# Editing a minibinder against a GNAT acetyltransferase

The target is an acetyltransferase of the GNAT family from Actinomycetes. Its site combines aromatic side chains with charged loops.

Target sequence: MEIVPSGPADAAELRKVYTEAFREQWRDDTLPTHAARAGFKCRAAWDGDEMVGFTYGYTGDFGQWWTDHIAARVSPELSREWLGGHFELVELAVLPSHERRGLGTALHDALLDGLPHRVALLTATDDENAPARRLYDRKGWRVLAGEVFDGAVLMGLTLR

Starting binder, 72 residues: MLEGLSLEERLEIVKEIIEELYEKNPGSGEDKIDEILKALMELLRKLFGDQFDEEFAREVRKLFYKEFVGIR

Predicted structure:
């Protein structure tokens, strides 16, 4: 298996992985919108000619929907410390057929490697037993605030 | 007005409505999320009447954000 740079040129493969991993529709404009943002970075895992996982993020900032909604839901102190110019980890997906093989960790590490940002942020389920939560906890992400969306926590990681 | 449904049954109906909203708004992007949620909640309040309580509203928001924002 090989982890390589990816992006909108792989949209069909990214969508296939998204749909199979999450059993959800991916809105047509989501990837193009996110890929146009500053700092967009995407990594995909391939098993031969099949994409089996991916992850991406971008530089989050005020004026973007997510950042503004988080800002309205956290203390001013937390907002000053963590929001604006952060790396926003948006998606991390692995096909069910390739789970529990360290691929999520490898994708996570490949995404964060070499980032110039001071901090990274994400939202995750408040279910501490969810596979994504276990990964983020293991990689040193901290819960910064609860209920930033119903049933969701804001997690942060210091990068520099 | 829909009555006599369990929470689980009501949420299955919500999932179908969310899927229709995706189909009707494929190019809406993030700038429409708040408007779509507001419209969804107004519709559900009419459909469910007294069964549209805070517990149900919370579960609807959880489903909506999971689907639209991708919370895992």
């Amino acid at each position: 298996m090989e982890i390589v740079p990816s992006g909108p040129a792989d949209a069909a493969e990214l969508r296939k992985v998204y749909t199979e991993a999450f059993r959800e529709q991916w809105r047509d404009d989501t990837l193009p919108t996110h890929a146009a943002r500053a700092g967009f970075k995407c990594r995909a895992a391939w098993d031969g000619d099949e994409m089996v996982g991916f992850t991406y993020g971008y530089t989050g900032d005020f004026g973007q929907w997510w950042t503004d909604h988080i800002a309205a839901r956290v203390s001013p102190e937390l907002s000053r410390e963590w929001l604006g110019g952060h790396f926003e980890l948006v998606e991390l997906a692995v096909l069910p057929s390739h789970e529990r093989r360290g691929l999520g960790t490898a994708l996570h590490d490949a995404l964060l490697d070499g980032l110039p940002h001071r901090v990274a942020l994400l939202t995750a389920t408040d279910d501490e037993n969810a596979p994504a939560r276990r990964l983020y906890d293991r990689k040193g992400w901290r819960v910064l605030a609860g209920e930033v969306f119903d049933g969701a926590v804001l997690m942060g990681l210091t990068l520099r | 007005m829909l009555e006599g449904l369990s929470l689980e049954e009501r949420l299955e109906i919500v999932k179908e409505i969310i899927e229709e909203l995706y189909e009707k708004n494929p190019g809406s992007g993030e700038d429409k999320i708040d408007e779509i949620l507001k419209a969804l909640m107004e519709l559900l309040r009419k459909l469910f009447g007294d069964q549209f309580d805070e517990e149900f509203a919370r579960e609807v928001r959880k489903l909506f954000y999971k689907e639209f924002v991708g919370i895992r």

The binder's first helix and following loop face the target's Glu24–Asp29 loop. Its second helix meets target Trp65, its third reaches target Phe149 and Asp150, and its tail lies near target Glu91. Below, residues are the binder's unless assigned to the target. Every structure and outcome here is a model's prediction, and no binding was measured.

## Variant 1

Asn25 grazes target Arg27, Lys62 rests on target Asp150, and Ile71 on target Ala124, Phe149 and Ala152. Do p.Asn25Lys, p.Lys62Arg and p.Ile71Leu tighten binding?

No, predicted binding is far weaker, so the starting design stays. Leu71 leaves target Phe149, and Arg72 loses its backbone hydrogen bond to target Thr125, suggesting a poorly seated tail.

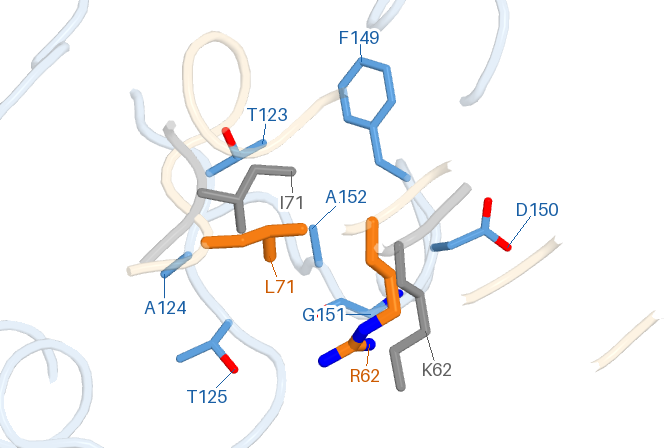
Edits p.Ile71Leu and p.Lys62Arg, old side chains gray and new orange, with target residues including Phe149 and Asp150 in blue. Each close-up shows one of several predicted models, with close polar atoms joined by dashes; the text counts only contacts that most of the models share.

## Variant 2

Pro26 skims the target loop, Phe68 lies against target Arg27, and Arg72 pairs with target Glu24 and Glu91. Would p.Pro26Ala, p.Phe68Glu and p.Arg72Tyr improve the binder?

Probably not; it looks much worse. The model cannot place it reliably, perhaps because an aromatic contact and two salt bridges are removed together.

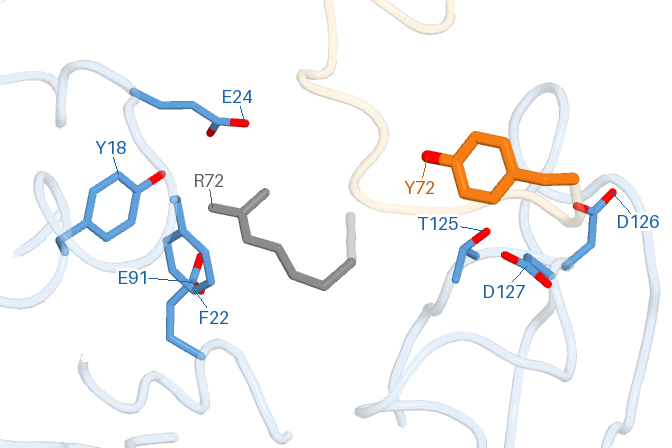
Edit p.Arg72Tyr, overlaid on the earlier pose, near target Glu24 and Glu91.

## Variant 3

Pro26 and Gly27 brush the target loop, and Ile71 contacts target Phe149. Is affinity gained or lost with p.Pro26Tyr, p.Gly27Arg and p.Ile71Tyr?

Predicted affinity falls. Tyr26 lies against target Arg27 and Asp28, while Tyr71 hydrogen-bonds to the backbone of target Asp150 but leaves Phe149. Added contacts need not mean a better fit.

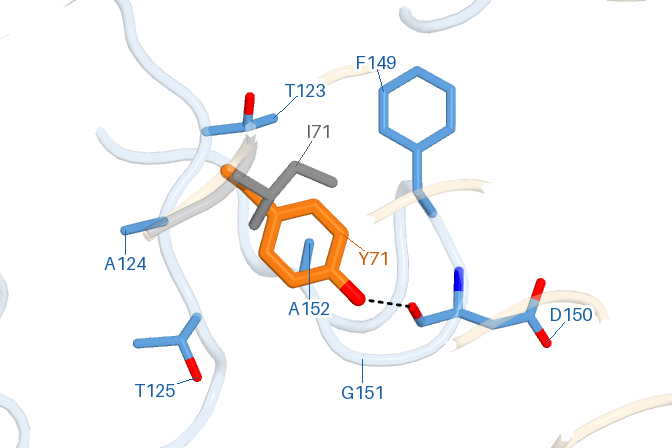
Edit p.Ile71Tyr near target Phe149 and Asp150.

## Variant 4

Asn25 is peripheral, Glu30 bonds to target His34 and Arg37, and Asp34 to target Trp65. Would ordering p.Asn25Leu, p.Glu30Ser and p.Asp34Trp get us a better binder?

No, a far worse one is predicted, with no dependable placement. Serine is probably too short to replace glutamate, and lacks its charge.

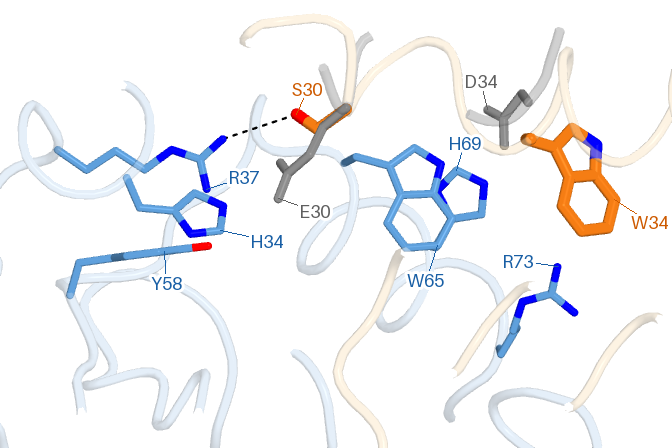
Edits p.Glu30Ser and p.Asp34Trp near target His34, Arg37 and Trp65.

## Variant 5

Gly29's backbone bonds to target Asp29, Glu30 pairs with target Arg37, and Glu67 sits against target Glu24. Any benefit from p.Gly29Asp, p.Glu30Gln and p.Glu67Asn?

None; they are a large predicted liability, leaving the placement uncertain. Neutralizing Glu30 or setting one aspartate beside another could be responsible.

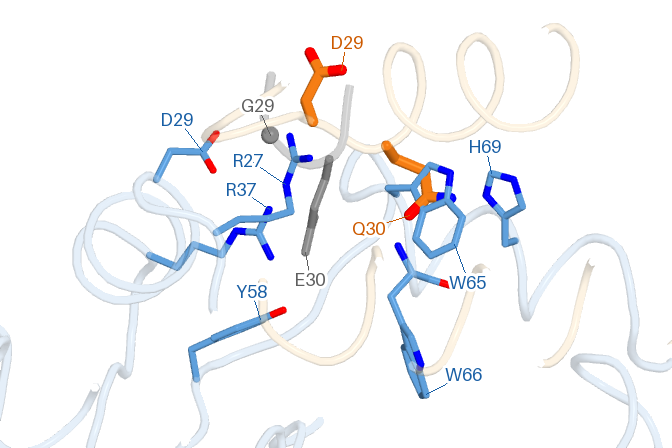
Edits p.Glu30Gln and p.Gly29Asp, overlaid on the earlier pose, near target Asp29 and Arg37.

## Variant 6

Pro26 only skims target Asp28, and Glu67 shares the charge of nearby target Glu24. Keep, cut or shrug at p.Pro26Arg and p.Glu67Ala?

Keep; predicted binding improves, making this the best design so far. Arg26 forms a salt bridge and a backbone hydrogen bond with target Asp28, while Ala67 removes the repulsion. Either edit may help on this acidic stretch.

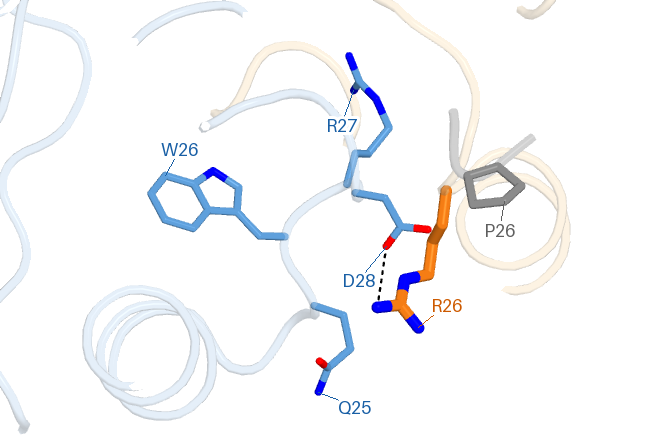
Edit p.Pro26Arg beside target Gln25 through Asp28.

## Variant 7

Ser28 grazes target Arg27, Arg58 pairs with target Glu147, and Lys62 contacts target Asp150 and Gly151. Do p.Ser28Pro, p.Arg58Gln and p.Lys62Arg bind more tightly than the best design so far?

No, much less tightly in the model. Arg62 gains a salt bridge to target Asp126, but neutral Gln58 gives up Glu147, and proline may constrain the loop.

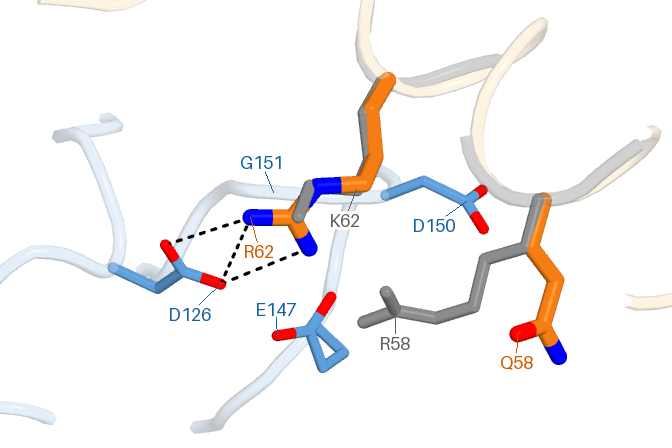
Edits p.Lys62Arg and p.Arg58Gln near target Asp126, Glu147 and Asp150.

## Variant 8

Glu23 brushes target Gln25, Ile33 rests on target Trp65, and Arg58 pairs with target Glu147. Would p.Glu23Asp, p.Ile33Phe and p.Arg58Ile help?

Probably not; the variant looks worse. Phe33 additionally reaches target Arg27, but Ile58 cannot form the salt bridge, which may matter more.

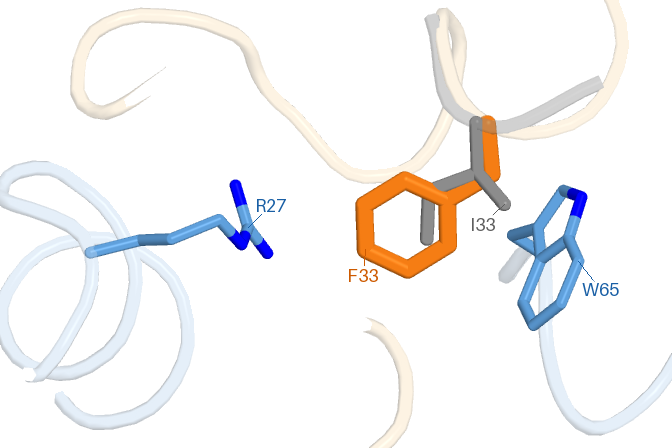
Edit p.Ile33Phe with target Arg27 and Trp65.

## Variant 9

Tyr22 bonds to the backbone of target Gln25 and Arg27, Asp34 grazes target Trp65, and Tyr65 meets target Phe149. Which way do p.Tyr22His, p.Asp34Asn and p.Tyr65Phe move affinity?

Sharply down, by prediction, with no trustworthy placement. The edits are chemically modest, and the cause is unresolved.

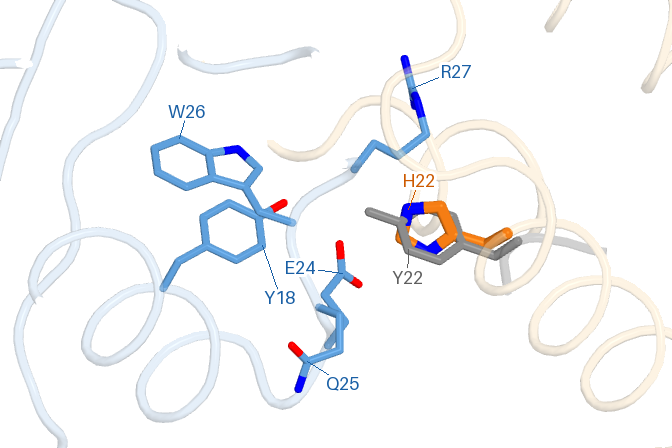
Edit p.Tyr22His, overlaid on the earlier pose, near target Gln25 through Arg27.

## Variant 10

Glu30 holds target His34 and Arg37, while Ile71 contacts target Ala124, Thr125 and Ala152. Are p.Glu30Met and p.Ile71Leu worth ordering?

No, expect a far worse binder. The pose moves, Leu71 meets target Phe149 instead, and Met30 retains only target Trp65. Packing alone apparently cannot replace the carboxylate, though leucine may share the blame.

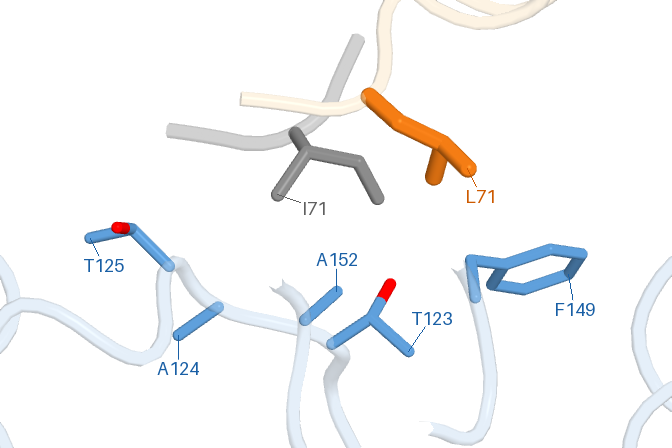
Edit p.Ile71Leu near target Thr125, Phe149 and Ala152.

## Variant 11

Tyr22 bonds to the target loop's backbone, and Arg72 to target Tyr18, Glu24 and Glu91. Any benefit from p.Tyr22Met and p.Arg72Gln?

No predicted benefit or harm, and neither is carried forward. Met22 makes little contact, but Gln72 hydrogen-bonds to target Tyr136 and the backbone of target Val90 and Leu92. These bonds may offset the losses, so position 72 seems not to require a charge.

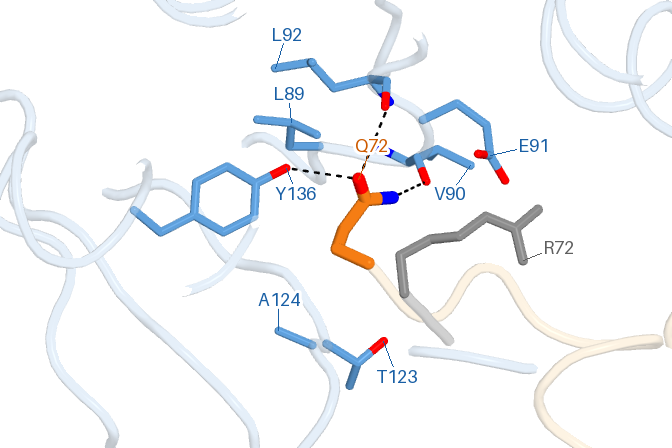
Edit p.Arg72Gln among target Val90, Leu92 and Tyr136.

## Variant 12

Gly29 and Ala67 skim target Arg27 and Glu24 respectively, and Arg72 pairs with target Glu24 and Glu91. What is the call on p.Gly29Asn, p.Ala67Asn and p.Arg72Leu?

Cut; predicted binding worsens greatly. The binder shifts and Asn67 bonds to target Arg27, but Leu72 hardly engages, plausibly because its side chain cannot hydrogen-bond.

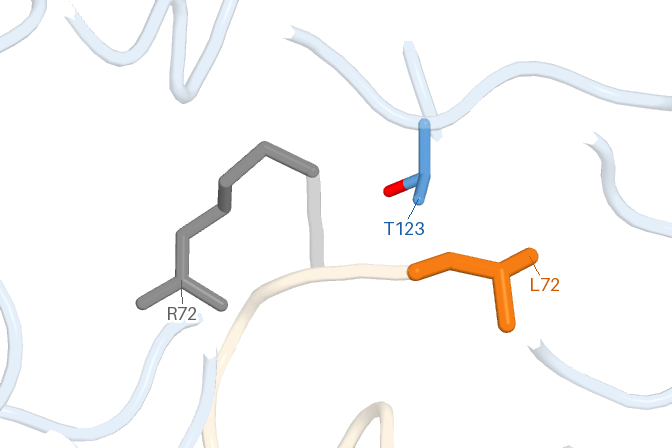
Edit p.Arg72Leu near target Thr123, with the old binder overlaid on the new pose.

## Variant 13

Tyr22 lies along target Gln25 and Arg27, Arg26 pairs with target Asp28, and Lys62 contacts target Asp150. Do p.Tyr22Gln, p.Arg26Tyr and p.Lys62Asn tighten binding?

No, modelled binding is much weaker. Gln22 and Asn62 bond to target backbone, but Tyr26 forms no salt bridge. Removing two positive charges beside target acids probably hurts.

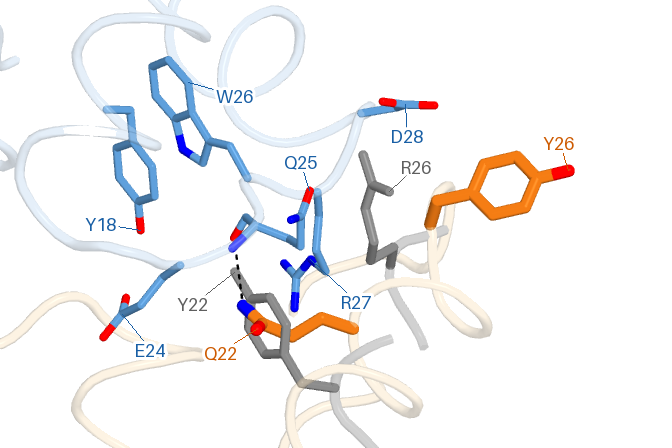
Edits p.Tyr22Gln and p.Arg26Tyr beside target Gln25 through Asp28.

## Variant 14

Arg26 pairs with target Asp28, and Arg72 with target Glu24 and Glu91. Would p.Arg26Asp and p.Arg72Phe make a better binder?

Probably not; it looks far worse. Asp26 now faces a like charge, and Phe72 makes only glancing contacts. Both likely suit these acidic surroundings poorly.

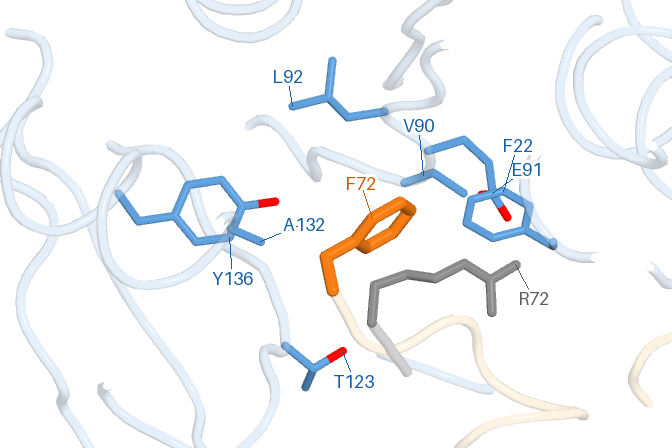
Edit p.Arg72Phe near target Phe22, Glu91 and Thr123.

## Variant 15

Ser28 brushes target Arg27, and Ile33 rests on target Trp65. Do p.Ser28Asn and p.Ile33Thr gain or lose affinity?

They lose a great deal, the model predicts. Asn28 has no stable contact, and Phe68 loses its backbone bond to target Arg27. Thr33 still meets the tryptophan, but probably covers it less well, being smaller and more polar.

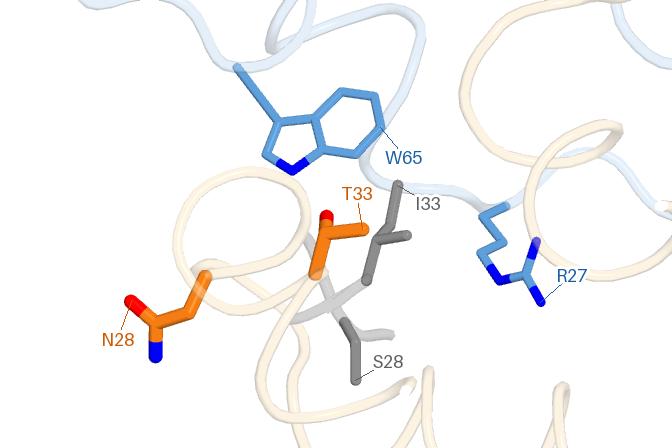
Edits p.Ile33Thr and p.Ser28Asn with target Arg27 and Trp65.

## Variant 16

Ser28 grazes target Arg27, Lys32 has no lasting contact, and Arg72 engages target Tyr18, Phe22, Glu24 and Glu91. Would ordering p.Ser28Ala, p.Lys32Ala and p.Arg72His pay off?

Yes, a better binder is predicted, and it becomes the best design so far. His72 nestles against target Tyr18 and Phe22 and hydrogen-bonds to Glu91, as might suit a small polar ring. The alanines make little or no contact but could contribute indirectly.

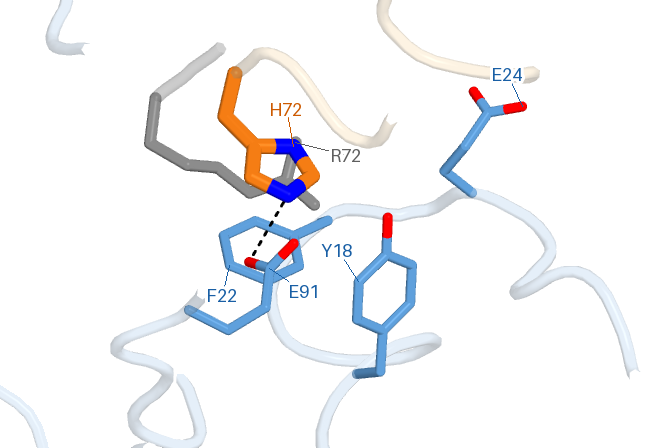
Edit p.Arg72His among target Tyr18, Phe22, Glu24 and Glu91.

## Variant 17

Glu19 skims target Gln25, and Arg61 pairs with target Asp150. Any benefit from p.Glu19Asp and p.Arg61Ala?

None; the predicted cost is large. Asp19 loses touch and the binder shifts. Ala61 still meets target Asp150, so the missing salt bridge is a likely cause.

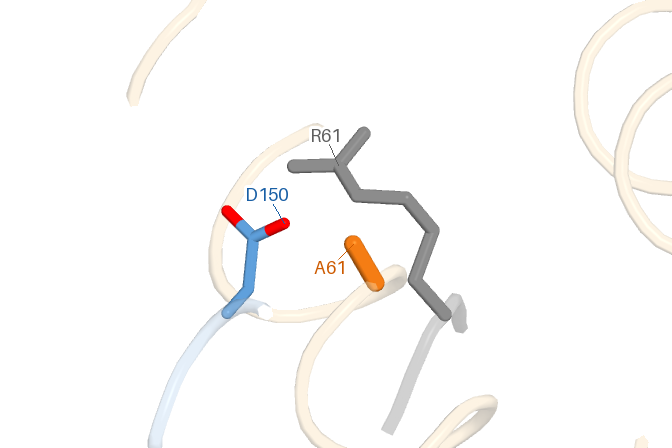
Edit p.Arg61Ala beside target Asp150.

## Variant 18

Leu7 and Asp31 have no regular target partners, while Tyr22 bonds to the backbone of target Trp26 and Arg27. Keep or cut p.Leu7Phe, p.Tyr22Ala and p.Asp31Glu?

Cut; predicted binding worsens. Phe7 stays off the interface and Glu31 only grazes target Trp65. Ala22 no longer reaches the loop, a plausible cost with nothing to offset it.

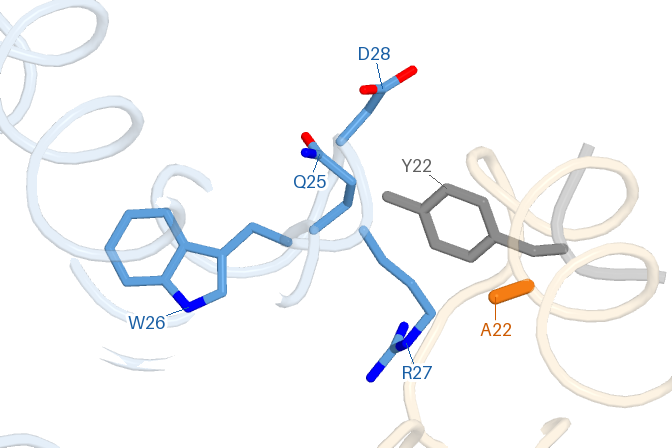
Edit p.Tyr22Ala near target Gln25 through Asp28.

## Variant 19

Glu19 brushes target Gln25, Gly27 skims target Asp29, and Lys62 rests on target Asp150. Do p.Glu19Leu, p.Gly27Val and p.Lys62Arg tighten binding?

No, predicted binding is far weaker. Arg62 again pairs with target Asp126, while Leu19 and Val27 offer little. The contacts do not explain so large a drop.

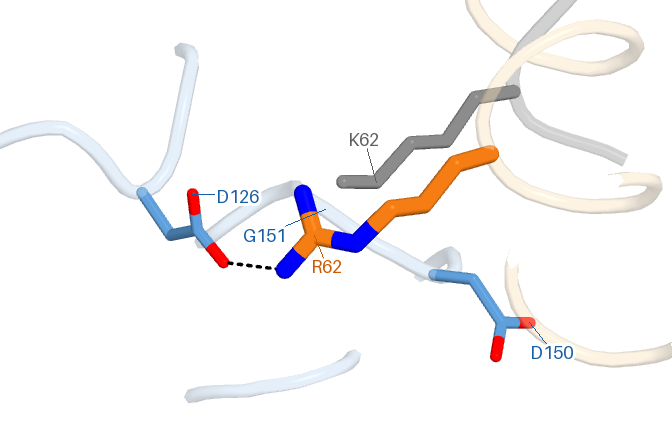
Edit p.Lys62Arg with target Asp126, Asp150 and Gly151.

## What this target wants

The best design overall is variant 16, carrying p.Pro26Arg, p.Ser28Ala, p.Lys32Ala, p.Glu67Ala and p.Arg72His. Its interface is predicted with confidence.

Final sequence: MLEGLSLEERLEIVKEIIEELYEKNRGAGEDAIDEILKALMELLRKLFGDQFDEEFAREVRKLFYKAFVGIH

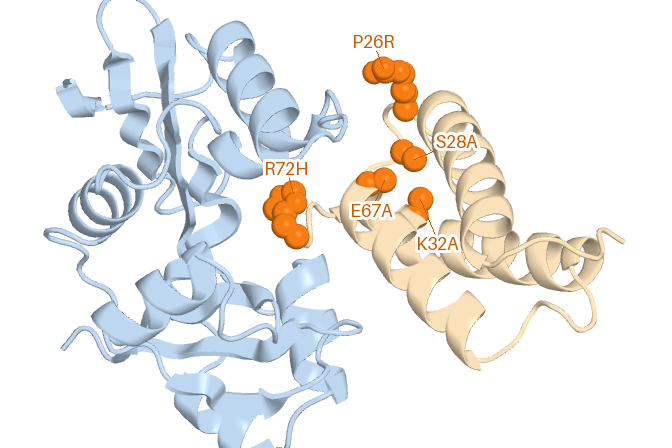
The final complex, target pale blue and binder pale orange, with side chains changed from the start as orange spheres.

Although edits always came in groups, the predictions favor matched charges: Arg26 for target Asp28, Glu30 for target His34 and Arg37, and Arg58 and Arg61 for the target's Glu147–Asp150 patch. They favor hydrophobic cover from Ile33, Tyr65, Val69 and Ile71 around target Trp65 and Phe149, with Tyr22 and Phe68 against target Arg27. Position 72 appears to want a modestly sized hydrogen-bonding side chain, such as histidine or glutamine.

The predictions argue against acids at 26 or 67, neutral residues at 30, 58 or 61, and leucine, phenylalanine or tyrosine at 72. Every variant replacing Lys62 or Ile71 also fares worse in the model, even when the substitution looks conservative.